Side-chain replacements in a minibinder against a peptidyl-prolyl cis-trans isomerase

The target was a eukaryotic peptidyl-prolyl cis-trans isomerase.

Target sequence: MGKENMKGGKNTGSSADGGKKGKDTSGGSGYTKVKVRHILCEKLSRALEALEKIKAGESFANVARDYSEDKARSGGDLGWVTRGAMVGEFSEKAFALPKGGMTQEPVKTKFGYHIIFVEDKQ

Starting binder sequence: QYLSDDEQREIRQLERAMRDLDAEIDRLNRRRARSGGRRAARLSARIRKLIREYFAAFFRHIDLLAAQ

Modelled complex:
């Protein structure tokens, strides 16, 4: 009998087995963390300018250094963040991006306008 | 690795600070939305300062959690 009182319909897998199921397309349910960078601008026009520079080939990290109002870390790095660590609009967009993906329009939050780049997901 | 009592206290303090900063940023955003001219500019400057403080706390919080 033991401790399997929780049903939750699924204790999948046996020991730590590959808990991920489903494929990884966008809109990722199943991911709990994303490794992200962002550029944060108070004004939309500045965020659009930053985005154009990245699309023209400048590196995200260099543009973040020049444009982002969040300068706490180099290159706009936020590290690994969980789904609830940032405001909902940021989290929704970040978790919807594929690995290596970037928002194609600025994302508005209470902090301003973000450009979000996802380096990895897990 | 377990966090020390001091580190656990710091984590709780950071979480409280982030909640308080988030709430204050919301209040100032609403006030700025009703303002114009110089008052809106002063509120924008204050909001920028609070946002910098929020992210400083956010990064310290992540660093403490990652050290375990």
């Amino acid at each position: 009998m033991g401790k399997e009182n929780m049903k939750g319909g699924k204790n999948t897998g046996s020991s730590a087995d590959g808990g991920k199921k489903g494929k990884d397309t966008s809109g990722g349910s199943g991911y709990t963390k994303v490794k992200v960078r962002h550029i944060l601008c108070e004004k939309l026009s500045r965020a659009l300018e930053a985005l154009e520079k990245i699309k023209a080939g400048e590196s995200f990290a260099n543009v973040a250094r020049d444009y982002s109002e969040d300068k706490a870390r180099s290159g706009g790095d936020l590290g690994w963040v969980t789904r609830g660590a940032m405001v909902g609009e940021f989290s929704e967009k970040a978790f919807a991006l594929p690995k290596g993906g970037m928002t194609q329009e600025p994302v508005k939050t209470k902090f301003g306008y973000h450009i979000i780049f996802v380096e990895d997901k897990q | 690795q377990y966090l020390s009592d001091d580190e656990q206290r710091e984590i709780r303090q950071l979480e409280r600070a982030m909640r308080d900063l988030d709430a204050e940023i919301d209040r100032l955003n609403r006030r700025r939305a009703r303002s114009g001219g110089r008052r809106a500019a002063r509120l924008s400057a204050r909001i920028r300062k609070l946002i910098r403080e929020y992210f400083a706390a956010f990064f310290r919080h992540i660093d403490l959690l990652a050290a375990q």

All structures and binding effects described here were predicted by computation, and none was measured in the laboratory.

The first candidate, Ser44→Ala + Phe58→Leu, was predicted to be damaging relative to the starting binder, which served as the template (the best design so far). Both positions lay on the binder's second helix, where Ser44 had hydrogen-bonded to target Glu42 and Phe58 had rested against target Val81, Ala85 and Met86. Alanine lacks the hydroxyl and leucine offers less surface than an aromatic ring. Either could have mattered, but the candidate could not be placed reliably on the target.

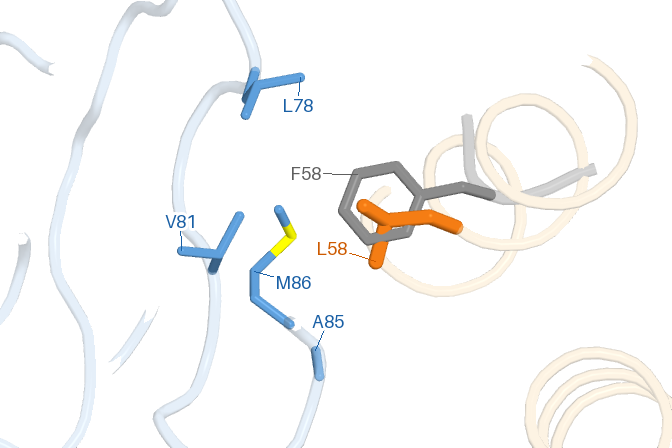
Phe58→Leu beside target Leu78, Val81, Ala85 and Met86, with the old side chain in gray, the new one in orange and target residues in blue. Each close-up shows one of several predicted models, with close polar atoms joined by dashes; only those that persist from model to model count as bonds in the text.

Asp22→Arg + Phe55→Tyr was also predicted to be damaging. Asp22, on the binder's first helix, had formed a salt bridge with target Lys110, and arginine would bring like charges together there. Phe55, on the second helix, had been surrounded by target His38, Asp70, Leu78, Met86 and Phe111, which may have left little room for a hydroxyl. No dependable complex emerged, and the two effects could not be separated.

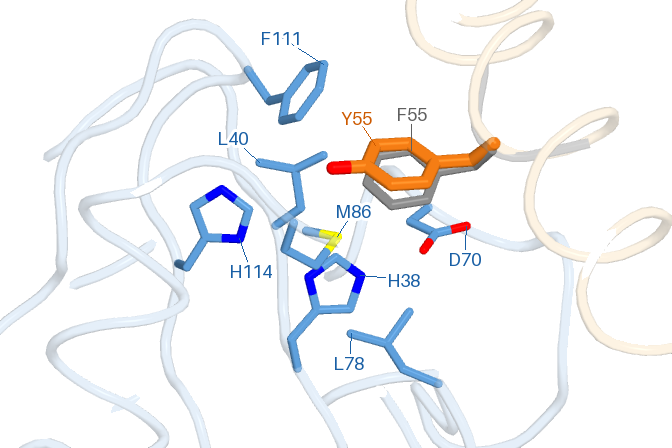
Phe55→Tyr, overlaid on the template's pose, among target residues including His38, Asp70, Leu78, Met86 and Phe111.

For Asp26→Ser + Ile62→Val, the prediction was advantageous. On the first helix, a hydrogen bond from Ser26 to target Lys110 took the place of the aspartate's packing and salt bridge. On the second, Ile62 had only grazed target Leu78, Trp80 and Val81, and the smaller valine still brushed Leu78 and Trp80. A short, neutral partner appeared sufficient for the lysine, although the gain could not be assigned to either replacement. This candidate became the template.

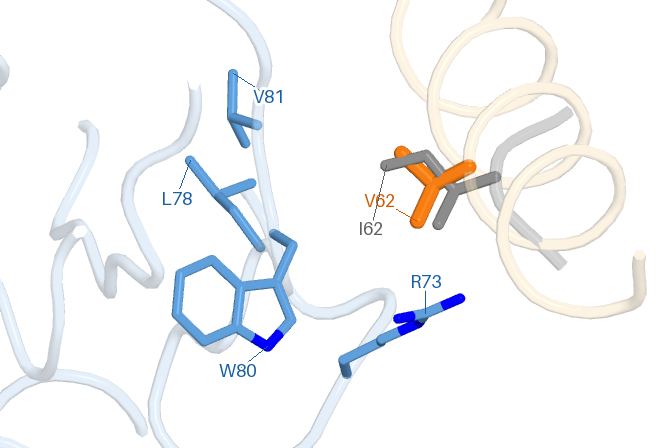
Ile62→Val near target Arg73, Leu78, Trp80 and Val81.

Phe55→Lys + Phe59→Leu was predicted to be severely damaging. In the new template, Phe55 touched target Leu40 as well as its earlier partners, while Phe59, one helical turn along, lay against target Ala72, Arg73 and Leu78. Lysine would put a charge into a largely nonpolar pocket, and leucine would remove the neighboring ring. Together, these changes left the binder without a credible placement.

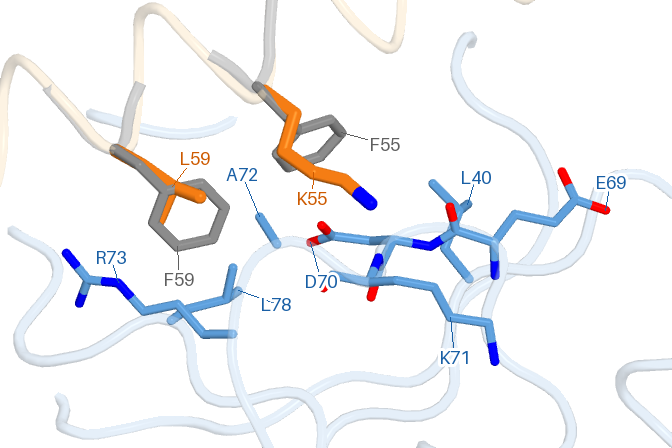
Phe55→Lys + Phe59→Leu, overlaid on the template's pose, with target residues including Leu40, Asp70, Ala72, Arg73 and Leu78.

The combination Asn29→Gln + Phe55→Met was predicted to be highly damaging, and its binding mode was uncertain. Asn29, on the first helix, had hydrogen-bonded to the backbone of target Lys110, and the longer glutamine may have overshot that partner. Methionine kept position 55 nonpolar but exchanged a rigid, flat ring for a flexible chain, which might fill the pocket less well. Neither explanation was tested alone.

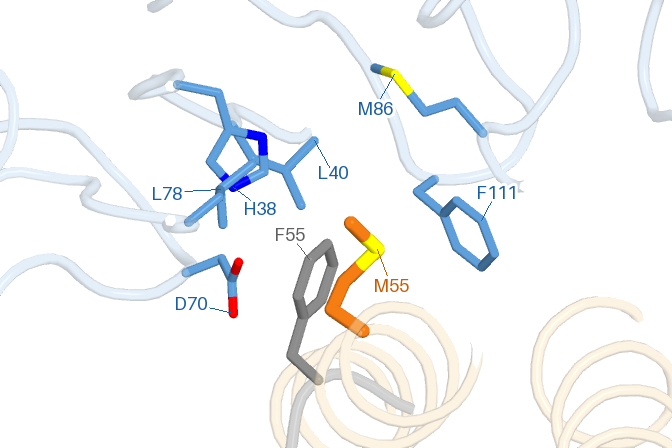
Phe55→Met among target His38, Leu40, Asp70, Leu78, Met86 and Phe111.

With Tyr54→Ser + Phe58→Ala, the predicted effect was strongly damaging. Tyr54, on the second helix, had packed against target Phe111, and Phe58 had covered target Leu78, Val81 and Met86 in this template. Serine and alanine are too short to supply comparable surface. The loss of both rings from the same face of the helix probably explained why no convincing complex was obtained.

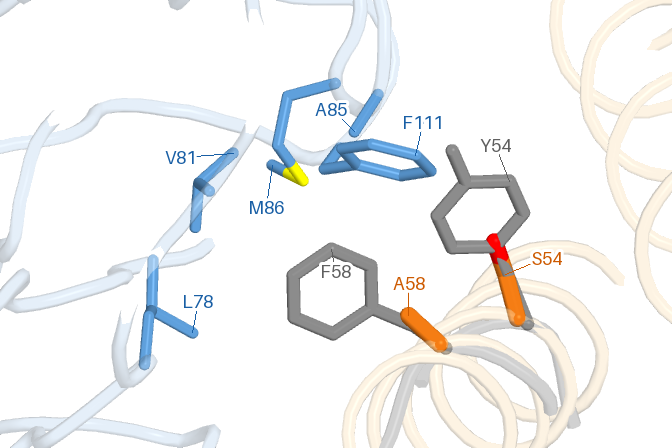
Tyr54→Ser + Phe58→Ala, overlaid on the template's pose, opposite target Leu78, Val81, Ala85, Met86 and Phe111.

Asp22→Asn + Phe58→Ile was predicted to be very damaging as well. Asparagine preserved the size of Asp22 but removed the charge that paired with target Lys110. Isoleucine remained hydrophobic, yet it branches close to the backbone and may not have reached across target Leu78, Val81 and Met86 as the ring had. The candidate's position on the target was unresolved, as was each replacement's share of the loss.

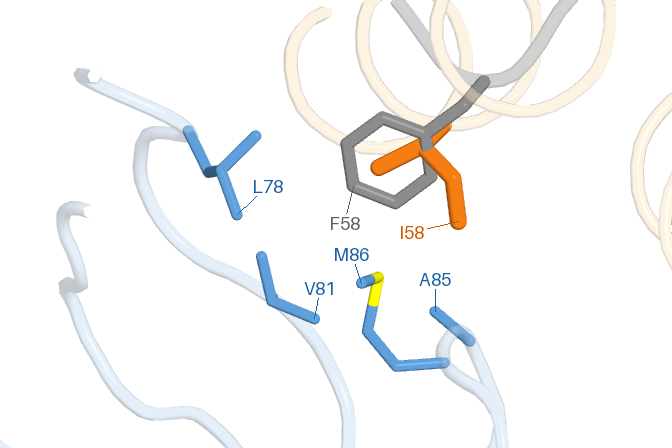
Phe58→Ile facing target Leu78, Val81, Ala85 and Met86.

On its own, Phe58→Leu was predicted to be damaging. Here the complex could still be interpreted: Leu58 kept the contact with target Met86 and picked up Ala85, but it no longer reached the strand residues Leu78 and Val81. Hydrophobic character alone therefore seemed insufficient at this position. The breadth of phenylalanine probably allowed it to span the target's strand and the adjacent loop.

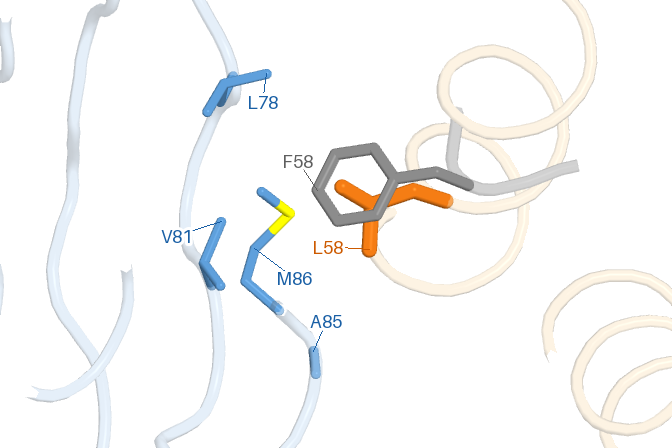
Phe58→Leu with target Leu78, Val81, Ala85 and Met86.

The next candidate carried Arg48→Ala + Tyr54→Glu and was predicted to be severely damaging. Arg48, on the second helix, had made a salt bridge with target Glu42, which alanine cannot form. Glutamate at position 54 would set a negative charge where an aromatic ring had met target Phe111. No trustworthy arrangement of the two chains was found, and either change could have been responsible.

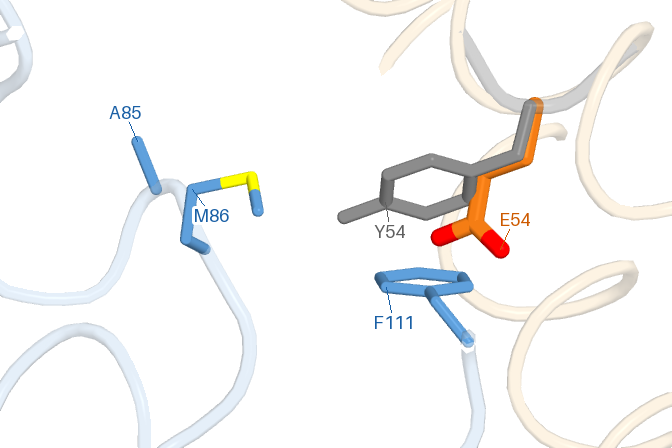
Tyr54→Glu, overlaid on the template's pose, near target Ala85, Met86 and Phe111.

A strongly damaging effect was predicted for Ile25→Val + Arg32→Ile, both on the first helix. Ile25 had packed against target Phe111, whereas Arg32 made only marginal contact with target Glu42 in this template. Valine would shorten the reach toward Phe111, and isoleucine would remove a positive charge near the glutamate while being less favorable for a helix than arginine. These remained conjectures, because the candidate had no well-defined binding mode.

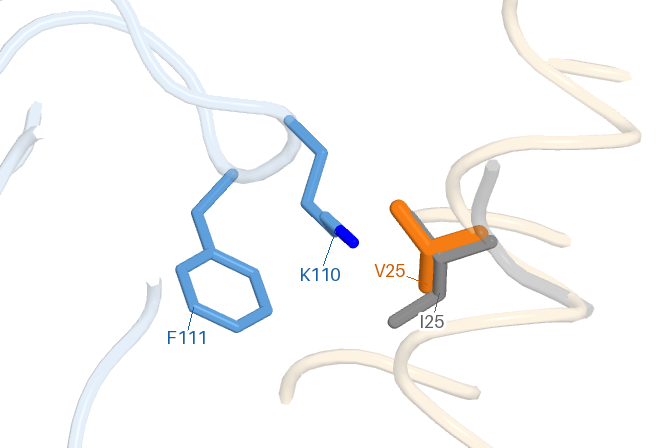
Ile25→Val, overlaid on the template's pose, beside target Lys110 and Phe111.

Ile25→Lys + Phe58→Leu was predicted to be highly damaging. The leucine alone had cost less on the same template and had still given an interpretable complex, whereas this pair did not. The additional loss thus pointed to Lys25. It substituted a charged chain for the nonpolar contact with target Phe111 and may also have been repelled by target Lys110.

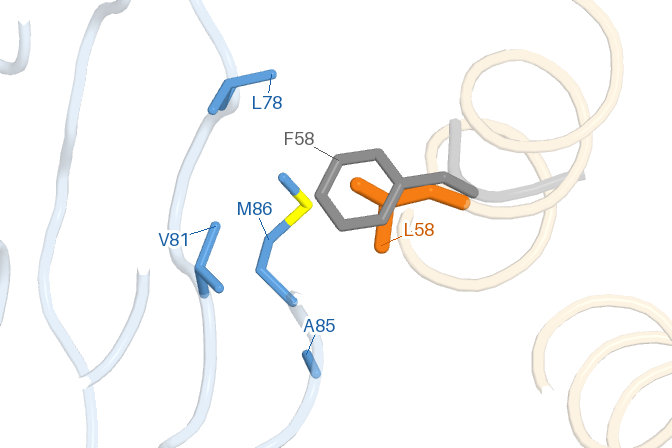
Phe58→Leu, overlaid on the template's pose, near target Leu78, Val81, Ala85 and Met86.

The single replacement Tyr54→Met was predicted to be severely damaging. Target Phe111 had been the tyrosine's only packing partner, yet with methionine the binder could no longer be positioned with any assurance. Together with the serine and glutamate candidates, this suggested that position 54 needed an aromatic ring, either to meet Phe111 or to support the surrounding binder side chains.

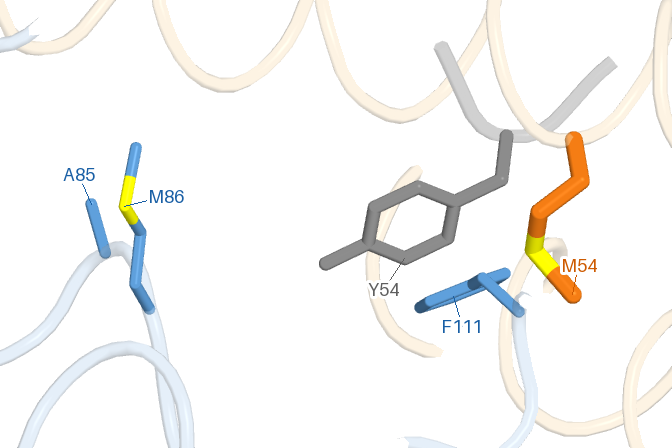
Tyr54→Met near target Ala85, Met86 and Phe111.

Phe59→Tyr was predicted to be strongly advantageous. The ring retained its packing against target Ala72, Arg73 and Leu78, and the residue now also packed against and hydrogen-bonded to target Asp70. The added hydroxyl was the likely source of the gain, since it offered a donor to an acidic loop residue without sacrificing nonpolar surface. This candidate was adopted as the template, carrying Ser26 and Val62 with it.

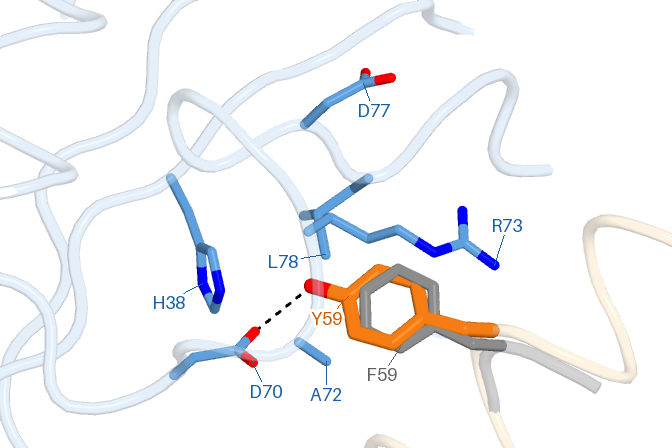
Phe59→Tyr among target His38, Asp70, Ala72, Arg73, Asp77 and Leu78.

For Ile25→Met, the predicted outcome was very damaging. In the updated template, Ile25 packed against both Lys110 and Phe111 of the target, while methionine kept only the contact with Phe111. The compact, branched isoleucine may have fitted this loop better than a flexible chain, in keeping with the valine and lysine candidates. The modest change in contacts did not fully explain so large a loss.

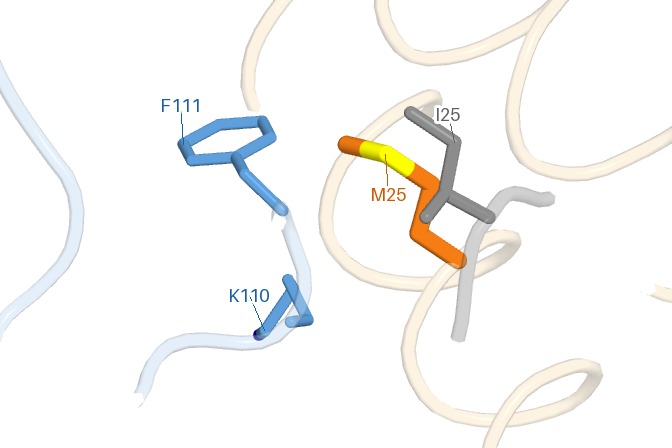
Ile25→Met beside target Lys110 and Phe111.

Leu3→Ser + Asp22→Ser was predicted to be advantageous. Position 3, in a loop near the binder's amino terminus, made no persistent contact with the target before or after. Ser22 gave up the aspartate's packing and salt bridge with target Lys110 but formed hydrogen bonds to that residue, including one involving the backbone. That made Ser22 the more plausible contributor, though an indirect effect of Ser3 was not excluded. Both replacements passed into the template.

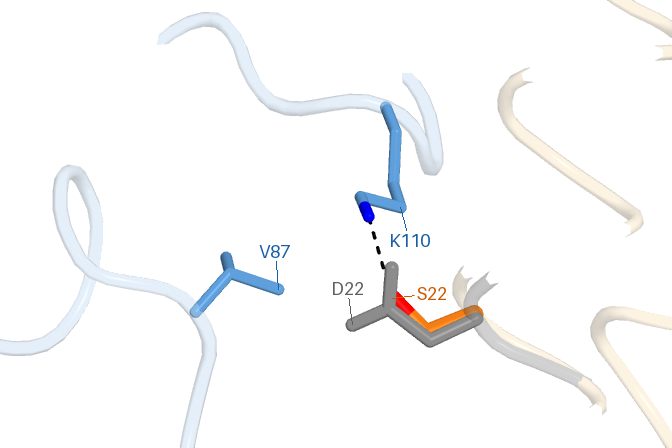
Asp22→Ser near target Val87 and Lys110.

The pair Tyr54→Glu + Tyr59→Leu was predicted to be severely damaging, and it yielded no reliable complex. Glutamate again displaced the ring that met target Phe111. Leucine could not reproduce the hydrogen bond from Tyr59 to target Asp70, and it offered less surface to target Ala72, Arg73 and Leu78. Each replacement had appeared in an earlier damaging pair, but neither had been examined by itself.

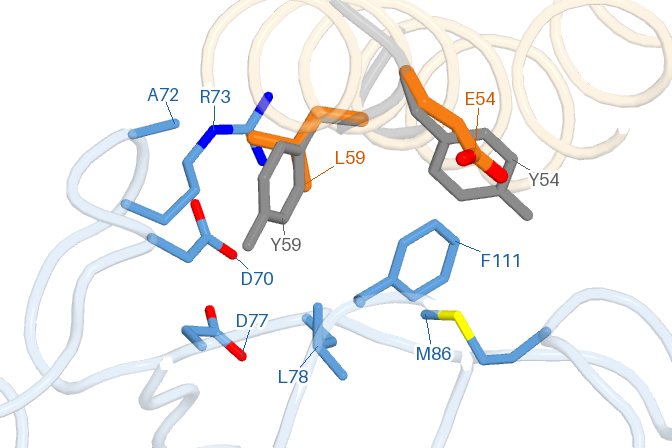
Tyr54→Glu + Tyr59→Leu, overlaid on the template's pose, with target residues including Asp70, Ala72, Arg73, Leu78 and Phe111.

Phe55→Leu was predicted to be damaging. Phe55 had contacted target His38, Asp70, Met86 and Phe111 in this template, and leucine retained only Asp70. Binder Phe58 gained a contact with target Ala85, but this evidently did not compensate. Leucine appeared to underfill the pocket, and the tyrosine, lysine and methionine candidates were likewise consistent with a preference for an unsubstituted phenyl ring. The template was kept.

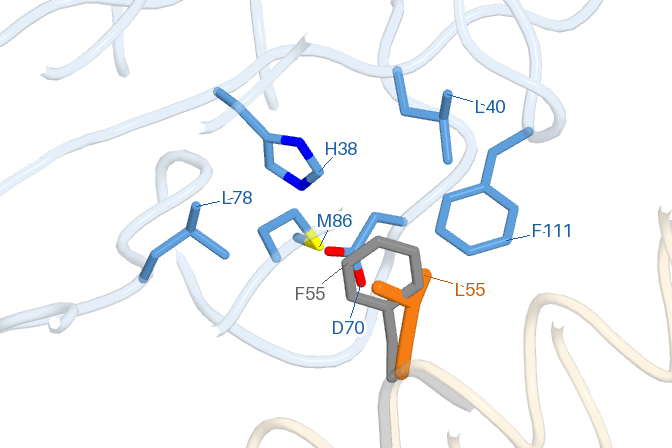
Phe55→Leu among target His38, Leu40, Asp70, Leu78, Met86 and Phe111.

The best design overall was the template containing Leu3→Ser + Asp22→Ser + Asp26→Ser + Phe59→Tyr + Ile62→Val. Its predicted binding was far better than that of the starting binder, and its interface was modelled with confidence.

Final binder sequence: QYSSDDEQREIRQLERAMRDLSAEISRLNRRRARSGGRRAARLSARIRKLIREYFAAFYRHVDLLAAQ

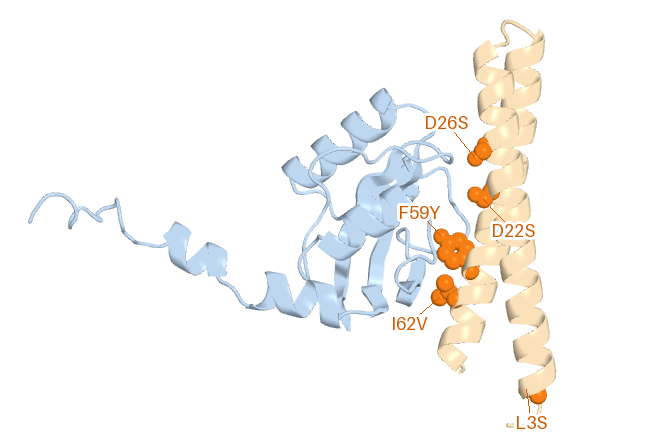
The whole final complex, with the target in pale blue, the binder in pale orange and the side chains that differ from the start as orange spheres.

Taken together, the predictions favored a cluster of aromatic residues on the binder's second helix. Tyr54 met target Phe111, Phe55 filled the pocket formed by target His38, Asp70, Met86 and Phe111, and Phe58 spanned target Leu78, Val81 and Met86. Position 59 was best served by tyrosine, whose ring lay against target Ala72, Arg73 and Leu78 while its hydroxyl could reach Asp70.

On the first helix, the predictions favored isoleucine at position 25, against target Lys110 and Phe111, with short polar side chains around it. Ser22, Ser26 and Asn29 all hydrogen-bonded to Lys110, so a salt bridge to that lysine appeared dispensable, although each serine had entered alongside another replacement. The final model also retained packing of binder Ile51 on target Phe111, and salt bridges from binder Arg32 and Arg48 to target Glu42 and from binder Asp63 to target Arg73. None of these was tested individually.

The predictions argued against exchanging the rings at positions 54, 55 and 58 for aliphatic side chains, even hydrophobic ones, and against methionine at position 25. Mostly on the evidence of paired replacements, they also disfavored charged or very small residues in the nonpolar core, positive charge beside target Lys110, leucine at position 59 and an added hydroxyl at position 55.